# Side-chain changes in a minibinder against a MinD-like ATPase

A lone tyrosine sits in a loop at this otherwise helical site, among aliphatic, polar and charged side chains. The target is a MinD-like ATPase from Actinomycetes, possibly just one domain of it.

Target sequence: MLIAVCSLKGSPGVTTLTTALGARWPGQENPIVVEADPAGGDLMARFRLPESPGLVSLAAAARGRGGTDPNLLARHTQLLPGGLRVVLGPVGAEQARAALSVLAVGASSPLRRAADQLGIAVIVDCGRADPGSPTFPIIRSADAMLLVARPHDDELAHVALKLRAAQQWSRKPCLVLVGDGYPTAEVSQVLGIPVMGRIPRDDKGAAVLCGQGNGRHGPARSTLGRAAAKIALNAYAHWHAANNPGGTRGLHLRLAVPGEPVSGAALQPHGPQTRNGATP

Starting binder: SDYDDKKFNDAAEILVKQLEKTMDSVGDEKKFKKNFKKLVDLSKFFLKKLSGKAKRLLKLLIRLMKVIVKEELGGYFGDDDKDYNKFMNL

Here is the predicted structure of the unmutated complex.
Amino acid sequence: MLIAVCSLKGSPGVTTLTTALGARWPGQENPIVVEADPAGGDLMARFRLPESPGLVSLAAAARGRGGTDPNLLARHTQLLPGGLRVVLGPVGAEQARAALSVLAVGASSPLRRAADQLGIAVIVDCGRADPGSPTFPIIRSADAMLLVARPHDDELAHVALKLRAAQQWSRKPCLVLVGDGYPTAEVSQVLGIPVMGRIPRDDKGAAVLCGQGNGRHGPARSTLGRAAAKIALNAYAHWHAANNPGGTRGLHLRLAVPGEPVSGAALQPHGPQTRNGATP
Amino acid sequence: SDYDDKKFNDAAEILVKQLEKTMDSVGDEKKFKKNFKKLVDLSKFFLKKLSGKAKRLLKLLIRLMKVIVKEELGGYFGDDDKDYNKFMNL
């Protein structure tokens, strides 16, 4: 299965969730974490790993012979101390975007091919998924989209405003909340989308779960570890319910459409064009 | 309770549709002002009508709508617009 993890407004917690999900994924599946953030990856520096193999070497190989091999993704992984396989993003945003221009090609991507294999879970850190993001083809091809937001007014309003666009690009958008704020049940009801869980703001805890320190997984009973395990199960269950997405009420806002100035007033430019929301 | 959820959901559907109608009318100043005034009036009506959990959920929805109005529609209001100020003070 292919899971896209992203935010709609530069919320911290996308990398925390992605790596924690990888570390706590159900033992019947083989997780691969992919750092596909256009702003660059963090795990290389954090774990003091070699620059290659990673996202850049994967992009180069995808253009060559064997670029359609469903095992290509796995050949470009490195192991974290806890045994989690990771395709490392480059530190620099220019290299990350260049690699994504090759890799983010929808159904023909190495990510989608790997995720179509039995027993493989590809969990992708997409960073901020705005309409200009090069990760959009990955999100569109994903089986599940996990939106990360703090349960606060402006982040939730931004999710509500962009939710219509996210639904057009993913069949099953759902939310993961980071830190304290509005209650999970109230957020889910007002926004009209499923909330898979809530995680603490704990980037160091995510690295500990991946084996930073004494060379073993951090405690599975930590707040982050327990939350990640529950979210992994909920995301898996949500994906299996693919044919019957929950009907929910909430903010079904669309991006601004092109408008003509009527009286010479400066009108705001529209956001990205969206498809008609009447299509399932 | 299911009763409170139904009351909130019915109000939310009306308010969200009215906000969308307001956003779609930014190209026509007369329609935009009319639609926004209706959004303010409906928001006031439901704040008076709902109680308990349904009112608490409505207040959260209206707080999110205030952020949306400020960020996406703020440029279509004149200085000291009365209906804008009324909405932001709900």
């Amino acid at each position: 299965m292919l899971i896209a993890v992203c935010s709609l407004k530069g919320s911290p917690g996308v990398t925390t969730l992605t790596t924690a999900l990888g570390a706590r994924w159900p033992g019947q599946e083989n997780p691969i974490v992919v750092e596909a953030d256009p702003a660059g990856g963090d795990l290389m520096a954090r774990f003091r790993l070699p620059e290659s193999p990673g996202l850049v070497s994967l992009a180069a190989a995808a253009r060559g012979r064997g670029g359609t091999d469903p095992n290509l993704l796995a050949r470009h992984t490195q192991l974290l101390p806890g045994g989690l396989r990771v395709v490392l993003g480059p530190v620099g945003a220019e290299q990350a975007r260049a690699a994504l221009s090759v890799l983010a090609v929808g159904a023909s991507s190495p990510l989608r091919r790997a995720a179509d294999q039995l027993g493989i879970a590809v969990i992708v850190d997409c960073g901020r998924a705005d309409p200009g993001s090069p990760t959009f083809p990955i999100i569109r091809s994903a089986d599940a989209m996990l939106l990360v937001a703090r349960p606060h007014d402006d982040e939730l309003a931004h999710v509500a405003l962009k939710l219509r666009a996210a639904q057009q690009w993913s069949r099953k958008p759902c939310l993961v909340l980071v830190g304290d704020g509005y209650p999970t049940a109230e957020v889910s009801q007002v926004l009209g989308i499923p909330v898979m869980g809530r995680i603490p703001r704990d980037d160091k805890g995510a690295a500990v779960l991946c084996g930073q320190g004494n060379g073993r997984h951090g405690p599975a009973r930590s707040t982050l570890g327990r939350a990640a395990a529950k979210i992994a199960l909920n995301a898996y269950a949500h994906w299996h319910a693919a044919n019957n997405p929950g009907g929910t009420r909430g903010l079904h806002l669309r991006l601004a459409v092109p408008g003509e100035p009527v009286s010479g007033a400066a009108l705001q430019p529209h956001g990205p064009q969206t498809r008609n929301g009447a299509t399932p | 309770s299911d009763y409170d959820d139904k009351k909130f959901n019915d109000a939310a559907e009306i308010l969200v549709k009215q906000l969308e109608k307001t956003m779609d009318s930014v190209g026509d100043e007369k329609k935009f002002k009319k639609n926004f005034k209706k959004l303010v009036d409906l928001s006031k009506f439901f704040l008076k009508k709902l109680s308990g959990k349904a009112k608490r959920l409505l207040k959260l929805l209206i707080r999110l709508m205030k952020v949306i109005v400020k960020e996406e529609l703020g440029g279509y209001f004149g200085d000291d617009d009365k209906d804008y100020n009324k909405f932001m003070n709900l």

The 90-residue binder meets the target through helices 1 and 3, and every residue numbered above 90 is the target's. Each step makes a change to the running best. Structures and changes in binding are all predictions, not measurements.

## Step 1: M23→E

Is M23→E expected to be affinity-enhancing or affinity-reducing?

Result: Expected to be reducing. M23, in helix 1, rests against target L161. Glutamate instead forms a salt bridge with R164, and the binder shifts. The charge pair apparently cannot replace the hydrophobic contact, so M23 stays.

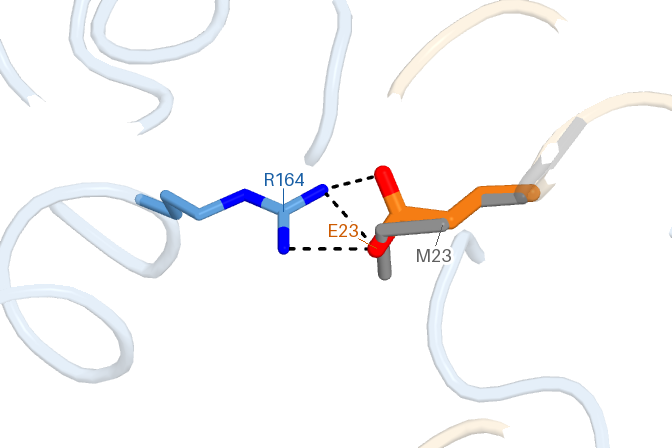
M23→E near target R164, with the old side chain gray, the new one orange and the target blue. In every panel, a dashed line is a polar contact in that particular model; the discussion ignores those that don't recur across predictions.

## Step 2: I68→N

Would I68→N leave the binder binding any differently from the running best?

Result: Yes, more weakly, as modelled. I68, in helix 3, lies against target A157. Asparagine keeps that contact and hydrogen-bonds to the alanine's backbone, but the binder moves and its F8 leaves Q189. A polar amide seems a poor match for this nonpolar spot, and I68 stays.

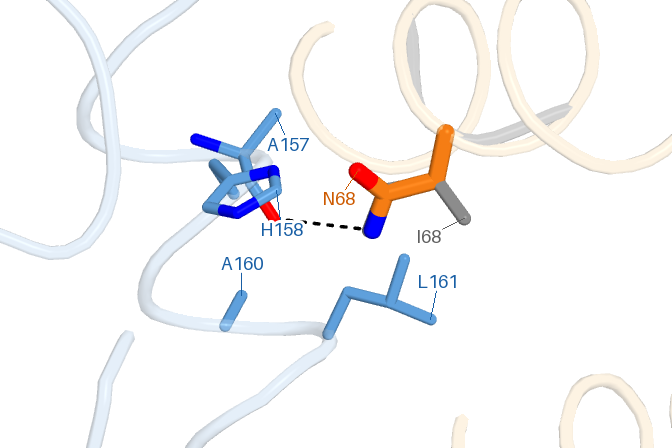
I68→N with target A157, H158, A160 and L161.

## Step 3: F8→V

Is predicted binding gained or reduced with F8→V?

Result: Reduced. The F8 ring extends from helix 1 over target Q189 and V190. Valine only grazes Q189, and the binder repositions. It is probably too short to cover this surface, so F8 remains.

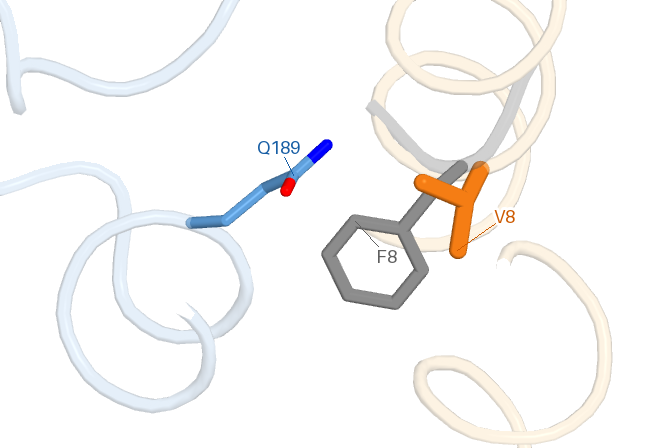
F8→V beside target Q189.

## Step 4: L64→I

Does the L64→I variant represent an improvement in predicted binding?

Result: Yes, an improvement. L64, in helix 3, touches target D153, L156 and A157, while isoleucine keeps just the nonpolar L156 and A157. Equal in size but branched nearer the backbone, it may fit them more neatly. I64 is carried forward.

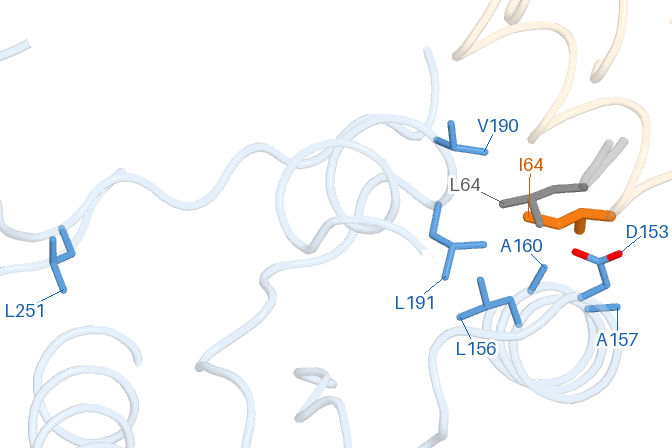
L64→I among target D153, L156, A157, A160, V190, L191 and L251.

## Step 5: L60→V

Is L60→V expected to enhance or reduce affinity?

Result: Expected to do neither. L60, in helix 3, meets target Y182, E186 and V190, and valine loses E186. Elsewhere, binder D24 pairs with R164, while binder E71 approaches the like-charged D154. These effects may cancel, and the change is not adopted.

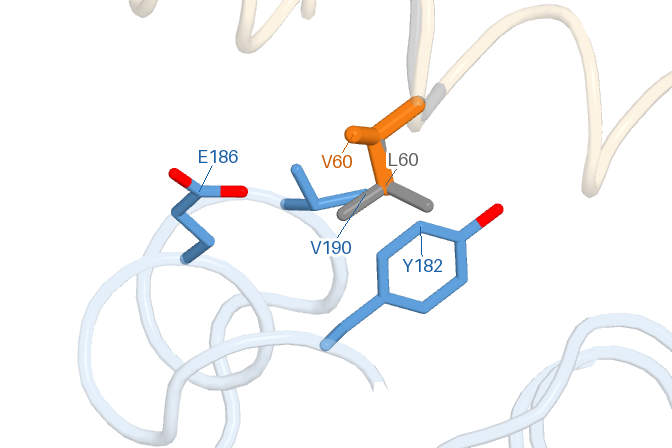
L60→V with target Y182, E186 and V190.

## Step 6: L57→K

Would L57→K alter how the running best binds?

Result: Yes, it is predicted to bind far more weakly. L57, in helix 3, lies across target E186, Q189 and V190. Lysine loses V190, although both it and binder N9 gain hydrogen bonds to Q189. Partly burying a charge in place of a hydrophobic group likely costs more than those bonds return. L57 stays.

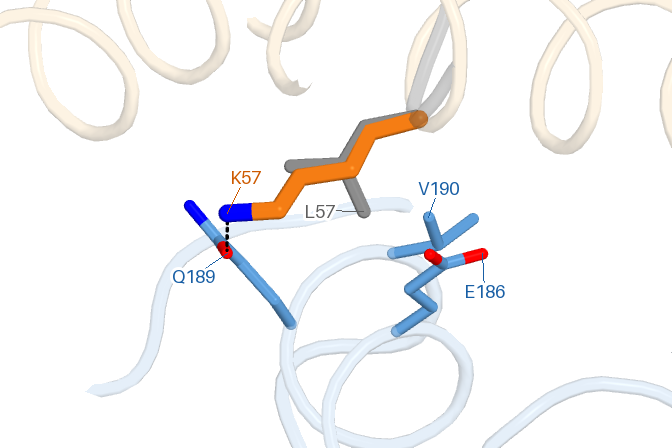
L57→K with target E186, Q189 and V190.

## Step 7: V67→Y

Is computed binding gained or reduced with V67→Y?

Result: Reduced. V67, in helix 3, sits against target D153 and A157. Tyrosine also reaches D154, but the binder is displaced, suggesting that the ring is too bulky for this close approach. V67 is retained.

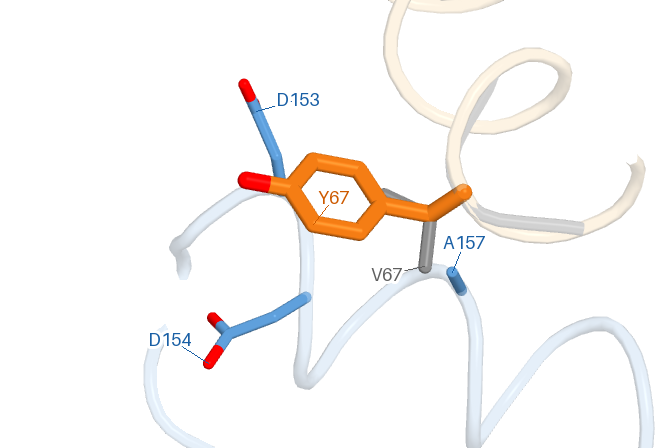
V67→Y beside target D153, D154 and A157.

## Step 8: I68→V

Does the I68→V variant improve modelled binding?

Result: No, it is a regression. In the running best, I68 touches target L161. Valine, a carbon shorter, meets A157 instead as the binder shifts. Together with asparagine, this suggests that the position needs reach as well as hydrophobicity. I68 remains.

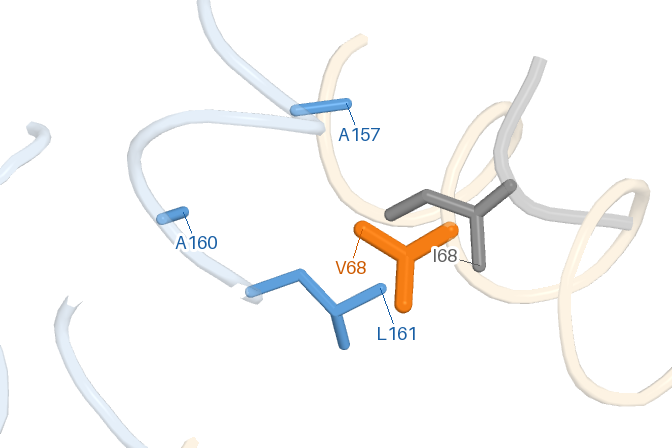
I68→V with target A157, A160 and L161.

## Step 9: L60→R

Is L60→R expected to be affinity-enhancing or affinity-reducing?

Result: Expected to be reducing. Arginine keeps leucine's contacts with target Y182 and E186 and adds a salt bridge to E186, but gives up V190. Binder L57 also loses Q189 and V190. Covering V190 appears to matter more than pairing charges, so arginine is set aside.

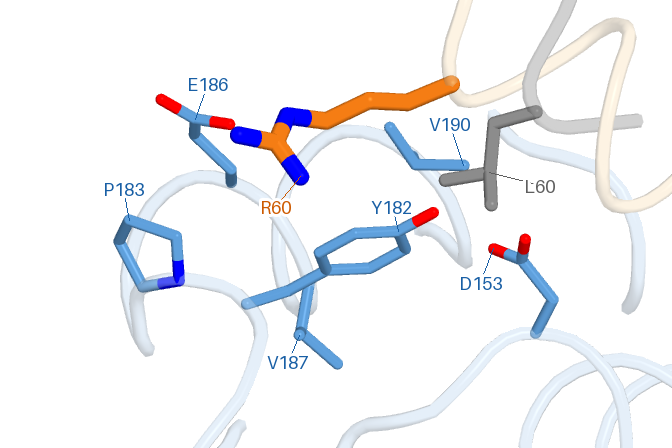
L60→R among target D153, Y182, P183, E186, V187 and V190.

## Step 10: I64→W

Would I64→W leave the binder holding the target any differently?

Result: Yes, far more weakly in the prediction. To isoleucine's contacts with target L156 and A157, tryptophan adds Y182, V190, L191 and a hydrogen bond to D153. The binder moves: M23 gains L161, but D5 loses its hydrogen bond to Q189 and L60 leaves E186. The large ring probably wedges the surfaces out of register. I64 stays.

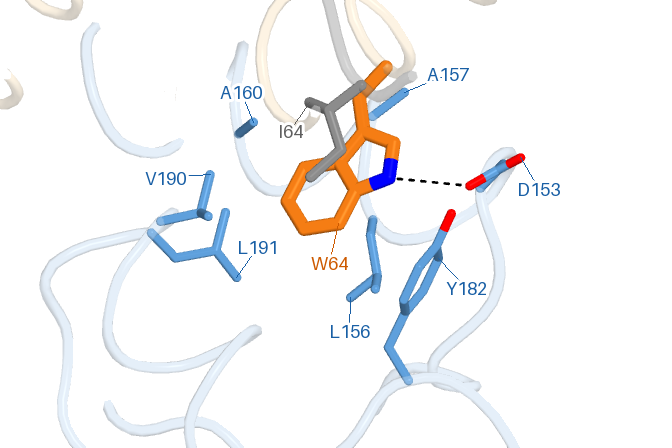
I64→W among target D153, L156, A157, A160, Y182, V190 and L191.

## Step 11: N9→S

Is predicted binding gained or reduced with N9→S?

Result: Neither; it's about unchanged. N9, in helix 1, only brushes target Q189, and serine finds no lasting partner. The binder shifts, but there seems to be little to lose here. N9 is kept.

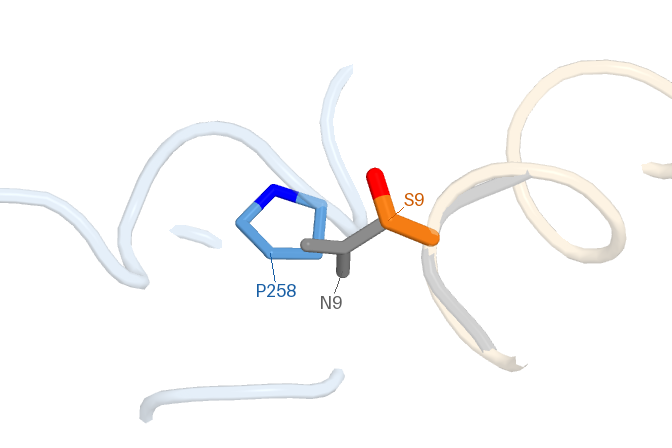
N9→S with target P258.

## Step 12: A12→N

Does the A12→N variant represent an improvement in computed binding?

Result: Yes, an improvement. A12, in helix 1, makes no consistent contact, whereas asparagine hydrogen-bonds to the backbone of target V190. The longer, polar side chain likely helps by adding a bond without giving up an existing contact. N12 joins I64 in the running best.

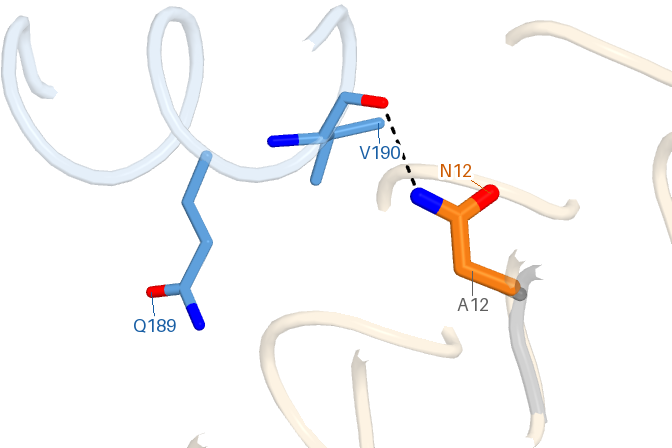
A12→N beside target Q189 and V190.

## Step 13: R56→K

Is R56→K expected to raise or lower affinity?

Result: Expected to do neither. R56, in helix 3, forms a salt bridge with target E186. Lysine preserves it and also leans against that glutamate, so either positive side chain seems to serve. R56 remains.

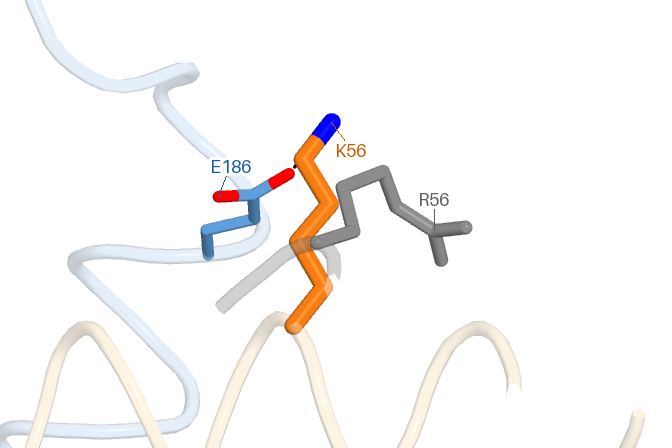
R56→K beside target E186.

## Step 14: E13→K

Would E13→K make the binder bind differently from the running best?

Result: No, essentially no differently, as modelled. Neither side chain at this helix 1 position engages the target persistently. That may be why reversing the charge matters little, even though the binder shifts. E13 stays.

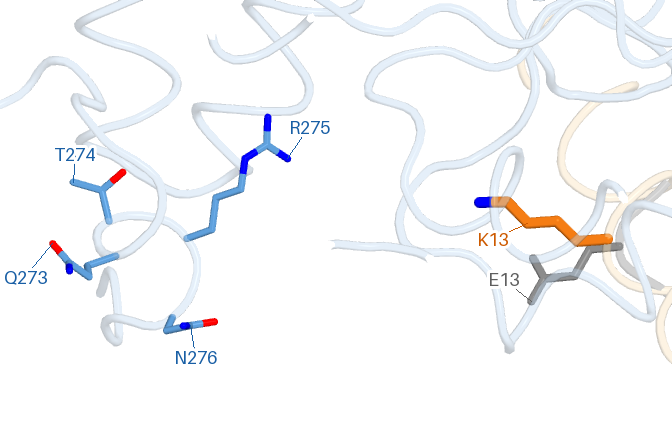
E13→K with target Q273, T274, R275 and N276.

## Step 15: L60→M

Is modelled binding gained or reduced with L60→M?

Result: Gained. Methionine keeps leucine's contacts with target Y182, E186 and V190 and extends to V187. As the binder resettles, its D24 forms a salt bridge with R164 and its R63 rests against Y182. A flexible nonpolar chain plausibly reaches further than leucine or valine while avoiding arginine's charge. M60 is carried forward.

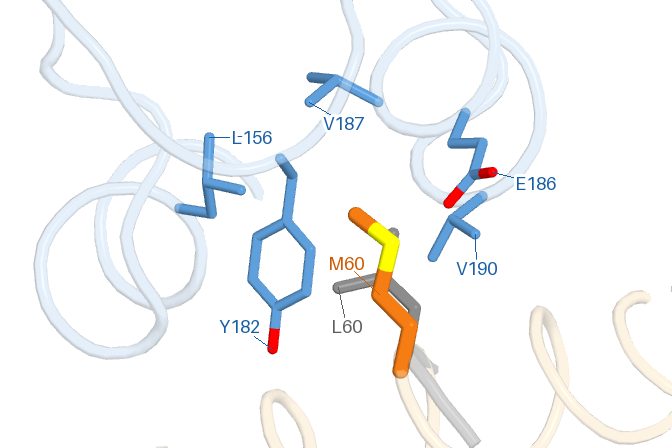
L60→M among target L156, Y182, E186, V187 and V190.

## Step 16: E13→N

Does the E13→N variant improve predicted binding?

Result: No; binding is neither better nor worse. The binder shifts, but asparagine, like glutamate and lysine, has no regular partner on the target. The position appears to lie outside the interface, and E13 remains.

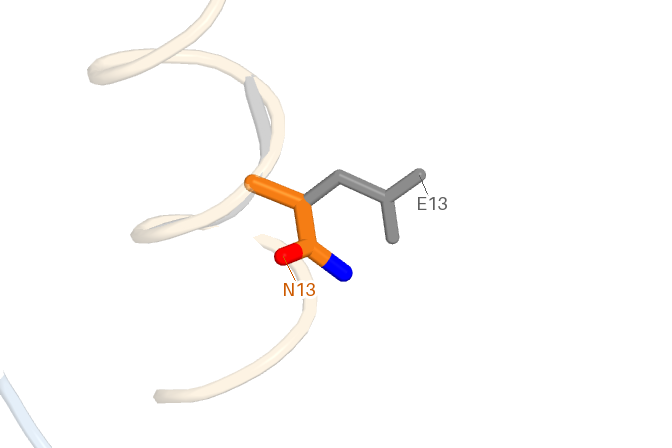
E13→N, with no target residue near enough to be drawn.

## The overall best design

The best design is A12→N + L60→M + L64→I. It is predicted to bind far better than the start, and its interface is modelled with confidence.

Final binder: SDYDDKKFNDANEILVKQLEKTMDSVGDEKKFKKNFKKLVDLSKFFLKKLSGKAKRLLKMLIRIMKVIVKEELGGYFGDDDKDYNKFMNL

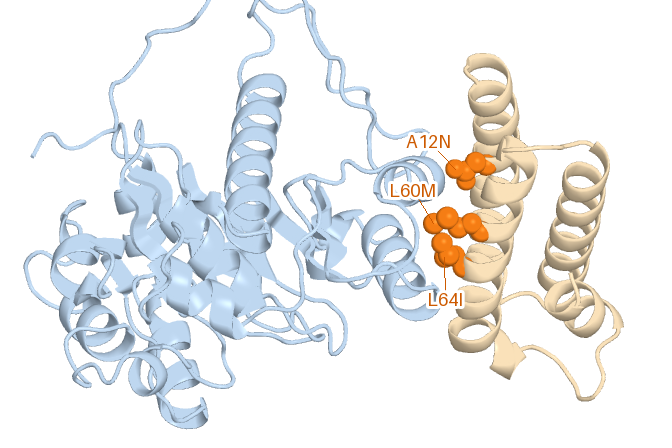
The final complex, with the target pale blue, the binder pale orange and the side chains from A12→N + L60→M + L64→I as orange spheres.

## What this target wants from a binder

The predictions favor a closely fitted hydrophobic face on helix 3. Binder M60 spans target Y182, E186, V187 and V190, while I64 fits against L156 and A157. Compact V67 suits D153 and A157, and I68 reaches A157 and L161. Leucine is strongly preferred to lysine at 57.

On helix 1, they favor aromatic F8 over target Q189 and V190, asparagine at 12 to bond with the backbone there, and methionine over glutamate at 23. Binder positions 9 and 13 tolerate the changes tried, and on helix 3, position 56 accepts either arginine or lysine opposite E186.

The predictions argue against bulky rings at binder positions 64 and 67, shorter side chains at 8 and 68, and trading hydrophobic side chains at 23, 57, 60 or 68 for polar or charged ones, even when a new hydrogen bond or salt bridge forms.